The target is a STAS domain-containing protein.

Target sequence: MTTKLAVRNPGVLELIGNVDRDTVPELWKNIQSVNFDLPEMELALDKVKRFDSAGLVMLIHLLEHAKNRKCHIMLSFVPDELKILFQLYNVESVIEKHI

Starting minibinder sequence: MSELLKKALEVAEKIDKAAEKSKNPQAKFIKAQFIALLLKALAIGDEEFLKKVEEAHEEVDKLLKKPKNEEEEKKAIEIAKKIFEEMVEELKKR

Predicted structure:
């Protein structure tokens, strides 16, 4: 499965595949071509297979990237494994506004 | 790729590799916890703090490689904890 950010529905984006050190550089090129032109958009995570620290770095940067374009991202279908990473790296205060 | 994201990914890789090489579980944990500081620096967009996180992690990594015995290692771990705690306090100022 190719890692990508895709439009699932109007106003709803999805991350698909492995979001890790090996895939993040190419994934970020894909993200830069996506329009964040709504004041709020959903990012569905139910098709993400793996996150690591690089994936989390990219996710935080993506939230800021959208915010700089006046787009607030709400995360949906957050995997339990990712919630564990949020706790492990003490970033709940950053993420709470996006859940 | 933005320069901030590129730098953050490079620093994350250094932290992860240093932690993977550590045999002592406490040393491994302290090194890995610098990811938390890195993520916070990225979330607030503070490039200067991100550089400070990288520098502090490099200092901790070097410190934890020097010990020749268990007593020296225990002392190095306590100093590394202090360095990490100072970075947490620095973050609060931002």
């Amino acid at each position: 499965m190719t890692t990508k950010l895709a439009v699932r529905n109007p106003g709803v984006l999805e991350l698909i595949g492995n979001v890790d050190r090996d895939t993040v550089p190419e994934l970020w090129k894909n993200i830069q071509s996506v329009n964040f032109d709504l004041p709020e958009m959903e990012l569905a995570l139910d098709k993400v297979k793996r996150f690591d620290s690089a994936g989390l770095v990219m996710l935080i940067h993506l939230l800021e990237h959208a915010k700089n374009r006046k787009c607030h991202i709400m995360l949906s279908f957050v995997p339990d494994e990712l919630k564990i990473l949020f706790q492990l790296y003490n970033v709940e205060s950053v993420i709470e506004k996006h859940i | 790729m933005s320069e901030l994201l590129k730098k953050a990914l490079e620093v994350a890789e250094k932290i992860d590799k240093a932690a993977e090489k550590s045999k002592n579980p406490q040393a491994k944990f302290i090194k890995a916890q610098f990811i938390a500081l890195l993520l916070k620096a990225l979330a607030i967009g503070d490039e200067e703090f991100l550089k400070k996180v990288e520098e502090a992690h490099e200092e901790v990594d070097k410190l934890l490689k020097k010990p020749k015995n268990e007593e020296e290692e225990k002392k190095a771990i306590e100093i590394a904890k202090k360095i990490f705690e100072e970075m947490v306090e620095e973050l609060k100022k931002r």

All structures and changes in binding described here are computed predictions, and none has been confirmed by measurement.

The first design is S2T+L5G+K17Y. In the binder's N-terminal loop, Ser2 hydrogen-bonds to target His61, while on helix 1, Leu5 rests against target Trp28 and His61, and Lys17 grazes Arg21. When these substitutions are modeled, the complex is greatly destabilized. Thr2 still engages His61 and Tyr17 finds no lasting partner, while Gly5 gives up Trp28 and only skims Val57 and His61. Glycine removes a hydrophobic side chain and favors helix fraying, so it is the likeliest cause, though it is not tested alone.

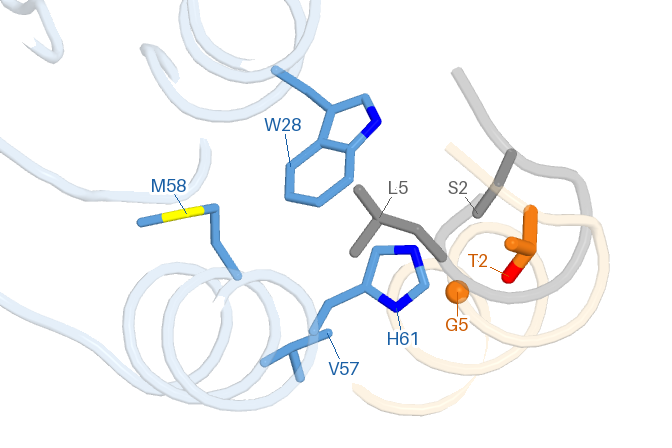
L5G and S2T near target Trp28, Val57, Met58 and His61, with old side chains in gray, new ones in orange and target residues in blue. Here and below, any dashes link polar atoms that lie close in one sampled model; a bond that most other predictions lack is treated as absent in the text.

L39Y changes a leucine on binder helix 2 that sits among target Leu56, Val57, Tyr89 and Val91. Versus the running best, still the starting sequence, this variant is probably a far weaker binder. It has no reliable docked position, so its contacts cannot be read. A rigid ring with a polar tip may simply not fit this hydrophobic pocket.

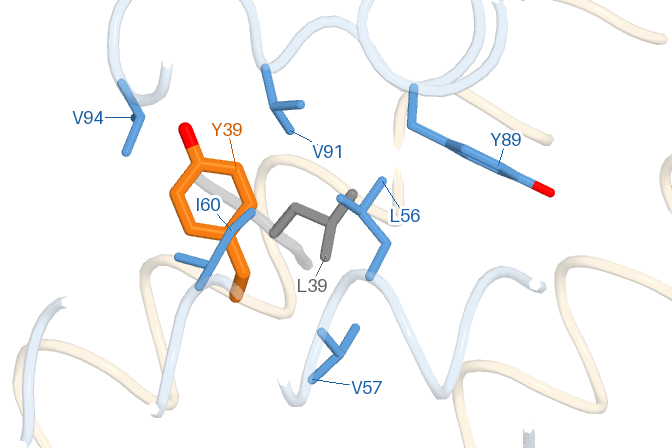
L39Y with target Leu56, Val57, Ile60, Tyr89, Val91 and Val94.

L39A puts a small side chain into the same pocket. After this substitution, the binder is expected to show a large loss in affinity. Ala39 touches target Ile60 but none of leucine's former partners, and the binder's N-terminus loses contacts with Trp28 and His61. Together with the tyrosine result, this suggests a pocket that must be filled, and filled with the appropriate shape.

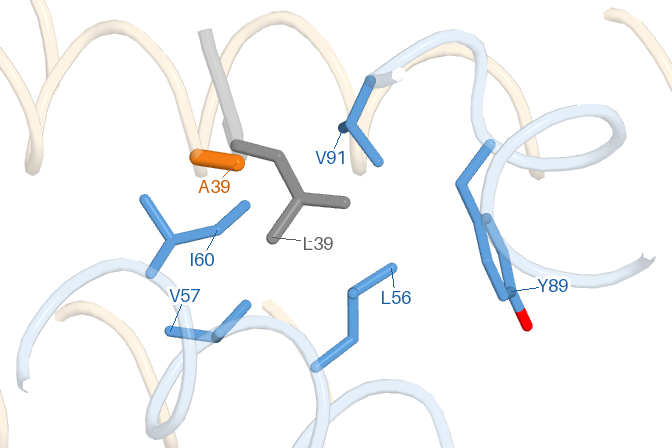
L39A with target Leu56, Val57, Ile60, Tyr89 and Val91.

L42V shortens a helix 2 residue that lies against target Val57, Ile60 and His61. When it is modeled, the complex is stabilized. Val42 keeps Ile60 and His61 and lets go of Val57, while binder Leu39 now reaches Ile60 and Lys40 reaches Val94. The smaller side chain may let helix 2 settle more snugly against the target. L42V is carried forward as the running best.

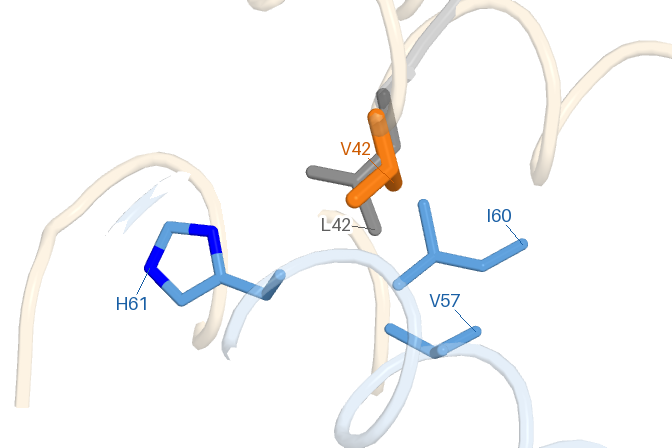
L42V beside target Val57, Ile60 and His61.

In S2Q+I35L+L39M, the binder residues replaced are Ser2, bonded to target His61; Ile35, which leans on Ser53 and Tyr89 from helix 2; and the pocket residue Leu39. Versus the running best, this variant is probably the weaker binder. Met39 keeps all of leucine's partners and adds Ser53, which Leu35 gives up. Gln2 loses the hydrogen bond, and binder Met1 leaves target Pro25 and Trp28. The cost could lie in the loosened N-terminus or in poorer packing on helix 2, even with the pocket occupied.

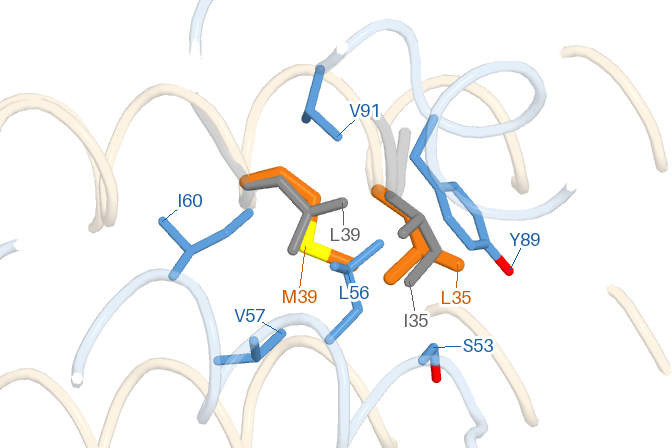
L39M and I35L with target Ser53, Leu56, Val57, Ile60, Tyr89 and Val91.

A12S adds a hydroxyl to a helix 1 alanine that only brushes target Arg21, Ser53 and Val57. After this substitution, the binder is predicted to stay roughly at parity with the running best. Ser12 hydrogen-bonds to Arg21, and binder Gln33 bonds to the backbone of target Leu88. Such bonds may barely repay the cost of displacing water. The running best keeps its alanine.

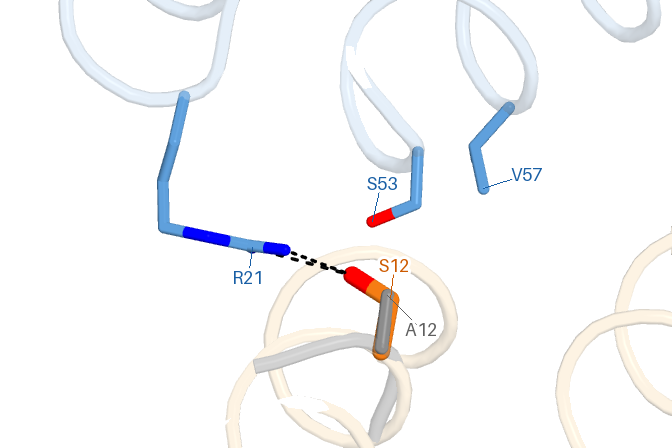
A12S near target Arg21, Ser53 and Val57.

L4F enlarges a helix 1 residue that now makes only glancing contact with target His61. When it is modeled, the stability of the complex is essentially unaffected. Phe4 is just as marginal, and elsewhere binder Leu38 gains target Val57 while Ser2 loses its bond to His61. The ring seems to have little target surface to cover, and it is not kept.

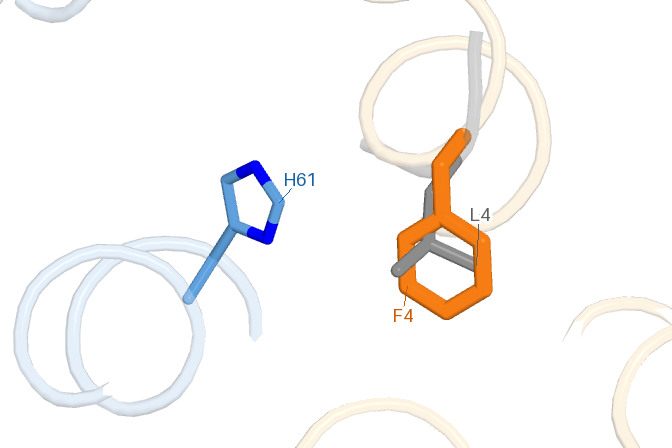
L4F beside target His61.

D16E lengthens the helix 1 aspartate that hydrogen-bonds to target Ser53. Versus the running best, this variant is probably the weaker binder. Glu16 makes the same bond, so the contacts do not explain the difference. Possibly the longer, more flexible side chain costs more to hold in place.

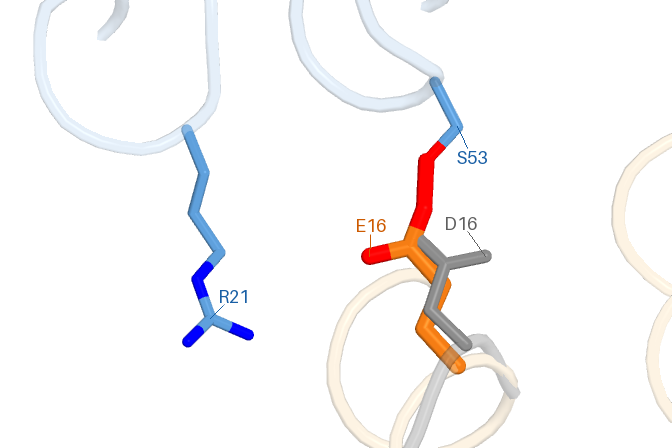
D16E with target Arg21 and Ser53.

E13R+K40E+A43S involves both binder helices. Glu13 lies against target Arg21, Lys40 bonds to the backbone of Asn90 and rests on Val91 and Val94, and Ala43 also touches Val94. After these substitutions, the binder is expected to show a large loss in affinity. Arg13 has no stable partner, Glu40 only grazes Asn90, Ser93 and Val94, and Ser43 stays on Val94. A positive charge beside Arg21 and a hydroxyl against valine are both plausible penalties, but neither can be separated from the charge reversal at position 40.

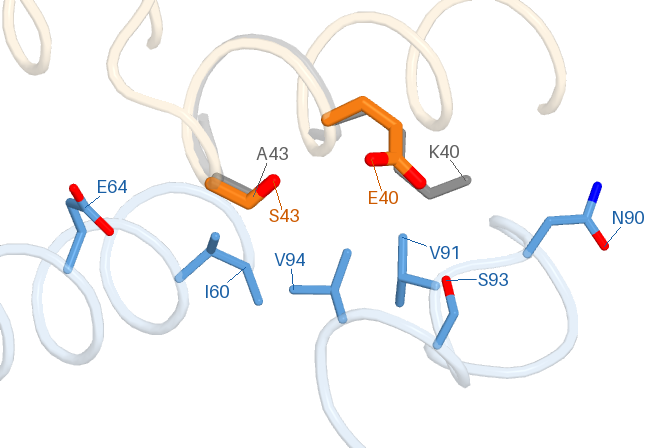
K40E and A43S with target Ile60, Glu64, Asn90, Val91, Ser93 and Val94.

K40Q changes that lysine alone, with its bond to the target's Asn90 loop and its contacts with Val91 and Val94. When it is modeled, the complex is about as stable as before. Gln40 makes only faint contacts and no bond to Asn90, while binder Gln33 picks up the backbone of target Leu88. Lysine's bond therefore looks dispensable, or at least replaceable, although Lys40 stays in the running best.

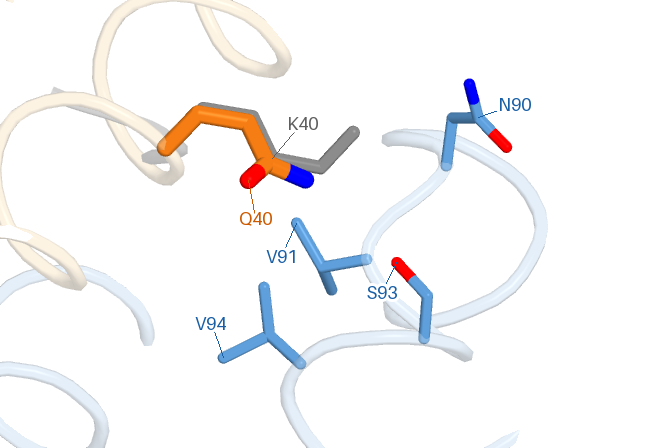
K40Q with target Asn90, Val91, Ser93 and Val94.

A8V+L9F+K40N pairs another change at Lys40 with two on helix 1. Binder Ala8 skims target Val57, and Leu9 nestles among Val24, Ala54 and Val57, its backbone bonded to Arg21. Versus the running best, this variant is probably a far weaker binder. The model cannot place it on the target with confidence. Since position 40 tolerates glutamine, crowding from the larger residues at 8 and 9 is the more likely explanation.

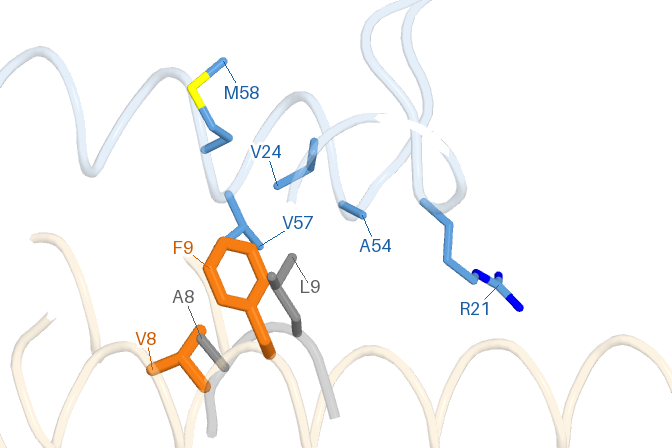
L9F and A8V with target Arg21, Val24, Ala54, Val57 and Met58.

L5F+A12S+A36G changes binder Leu5, on target Trp28 and His61; Ala12, near Arg21; and Ala36, which rests on Tyr89 from helix 2. After these substitutions, the binder is predicted to show a gain in affinity. Phe5 retains Trp28 and His61 and extends to Val57 and Met58, and Ser12 again bonds to Arg21. Gly36 barely meets Tyr89 and Val91, while binder Phe29 comes to rest on target Leu88. Ser2 loses its bond to His61, and Lys40 leaves Val94.

A12S was neutral alone, which points toward the other substitutions. The phenyl ring may fill its hydrophobic site more completely, or glycine may let helix 2 approach Leu88, and this design cannot distinguish the two. All three join L42V in the running best.

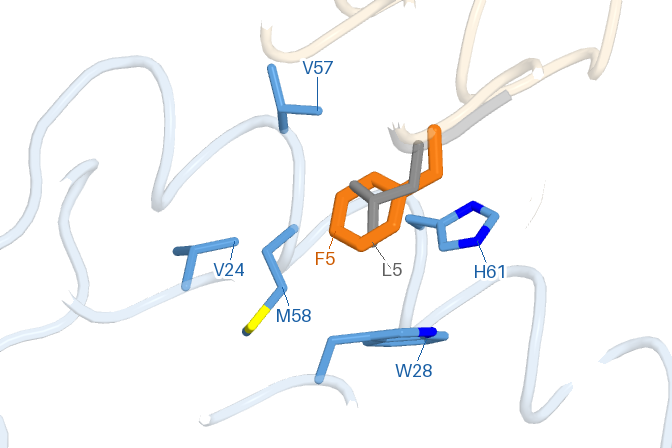
L5F with target Val24, Trp28, Val57, Met58 and His61.

A8Q+L39E+K40I replaces binder Ala8, at the edge of target Val57, along with Leu39 in its pocket and Lys40 on Asn90 and Val91. When it is modeled, the complex is severely destabilized. No dependable binding arrangement emerges. Burying a carboxylate among hydrophobic side chains is costly, so Glu39 is the main suspect, though the other changes may contribute.

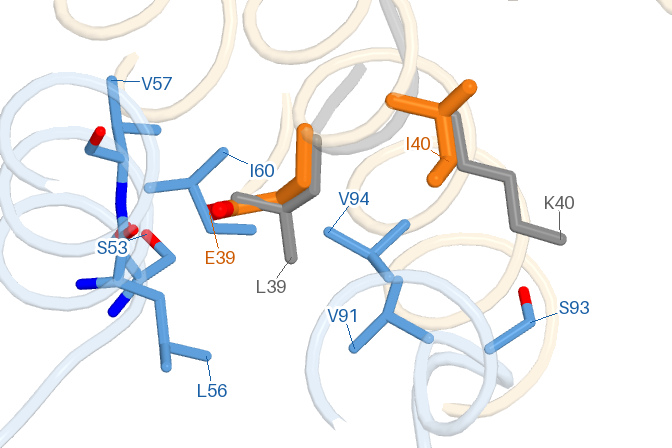
L39E and K40I, with the variant overlaid on the earlier design's pose, near target Ser53, Leu56, Val57, Ile60, Val91, Ser93 and Val94.

L9V+E13R+I35A alters binder Leu9, among target Val24, Ala54 and Val57; Glu13, against Arg21; and Ile35, on Ser53 and Tyr89. Versus the running best, this variant is probably a much weaker binder. Val9 hardly reaches Val24 and Val57, and Ala35 keeps only Tyr89. Arg13 lies against Arg21, which loses its bond to binder Ser12, and binder Asp16 ends up close to target Asp52. Thinner packing and neighboring like charges could both be responsible.

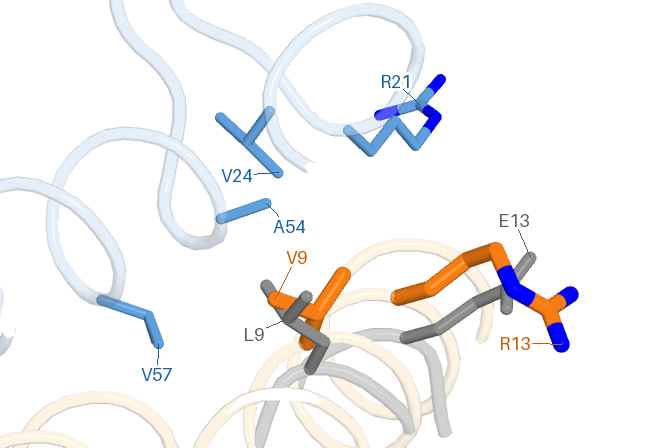
L9V and E13R with target Arg21, Val24, Ala54 and Val57.

A8P+S12Y+I35M changes binder Ala8 beside target Val57, Ser12 with its bond to Arg21, and Ile35 on Ser53 and Tyr89. After these substitutions, the binder is expected to show a large loss in affinity. Tyr12 bonds to Arg21 and Ser53 and covers Ala54 and Val57, but binder Leu9 loses Arg21, Val24 and Ala54. Met35 keeps only Tyr89, and Pro8 skims Val57 and His61. Proline may distort helix 1, or tyrosine may push Leu9 out of its site, and the new contacts apparently do not compensate.

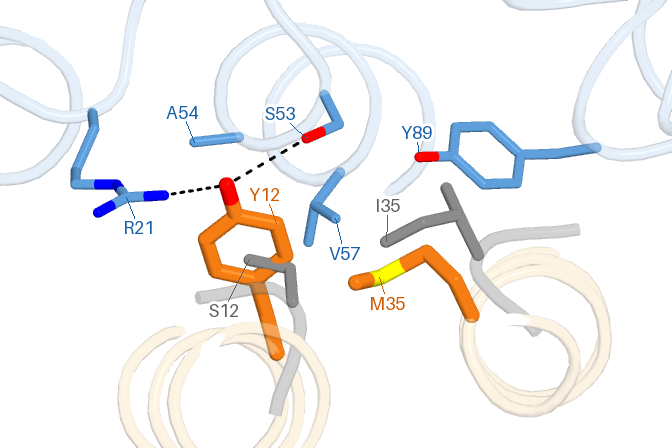
S12Y and I35M with target Arg21, Ser53, Ala54, Val57 and Tyr89.

E13D shortens the binder's acidic side chain lying against target Arg21. When it is modeled, the stability of the complex is about unchanged. Asp13 keeps that contact and adds a salt bridge, which may be worth little if it remains exposed to water. Glu13 is retained.

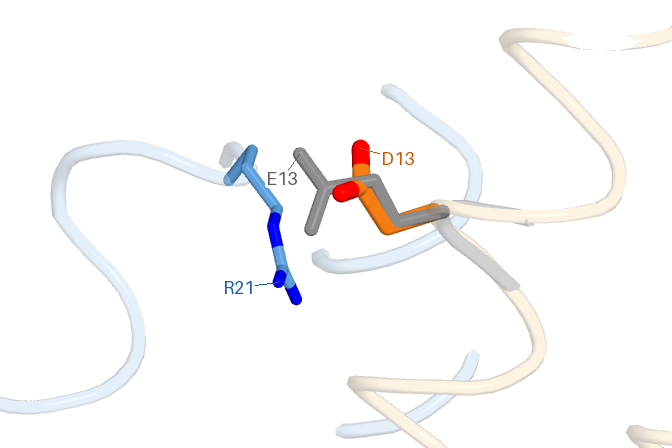
E13D beside target Arg21.

L9A+I35T+L39N replaces the binder's Leu9 on target Val24, Ala54 and Val57, its Ile35 on Ser53 and Tyr89, and its Leu39 in the pocket. Versus the running best, this variant is probably a far weaker binder. Its position on the target is uncertain. Smaller or more polar residues at these sites presumably strip both helices of their hydrophobic anchors.

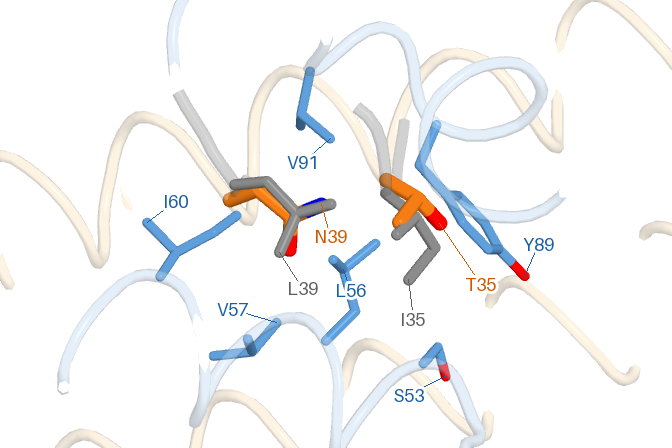
L39N and I35T with target Ser53, Leu56, Val57, Ile60, Tyr89 and Val91.

The best design overall carries L5F+A12S+A36G+L42V. It is predicted to bind far better than the starting sequence, and its interface is modeled with confidence.

Final sequence: MSELFKKALEVSEKIDKAAEKSKNPQAKFIKAQFIGLLLKAVAIGDEEFLKKVEEAHEEVDKLLKKPKNEEEEKKAIEIAKKIFEEMVEELKKR

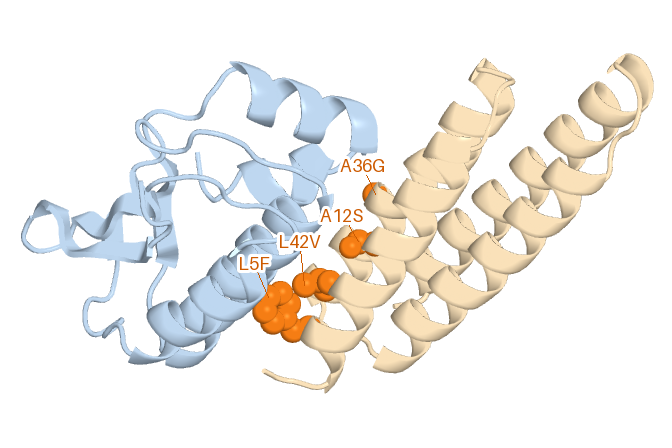
The whole final complex, with the target in pale blue, the binder in pale orange and the side chains that differ from the start as orange spheres.

For this target, the predictions favor two helices laying well-fitted hydrophobic side chains around its Val57. The clearest requirement is leucine at binder position 39, in the pocket formed by target Leu56, Val57, Ile60, Tyr89 and Val91, where both alanine and tyrosine fare very poorly. Nearby, compact valine is preferred to leucine at 42, against Ile60 and His61. Designs with several substitutions also support, less directly, a large hydrophobe such as phenylalanine at 5 against Trp28 and Met58, leucine at 9 against Val24 and Ala54, and isoleucine at 35 against Ser53 and Tyr89. Small residues at 8, 12, 36 and 43 accompany this packing.

Around that core, the predictions favor aspartate at binder position 16, which in the final model bonds to target Ser53 and forms a salt bridge with Arg21, and they accept either acidic residue at 13. Positions 4 and 40 allow some variation, and extra polar contacts bring little by themselves. The changes to avoid are those that empty, crowd or add polarity to the sites of Leu9 and Leu39, and probably also arginine facing target Arg21, glycine at 5 and proline within helix 1.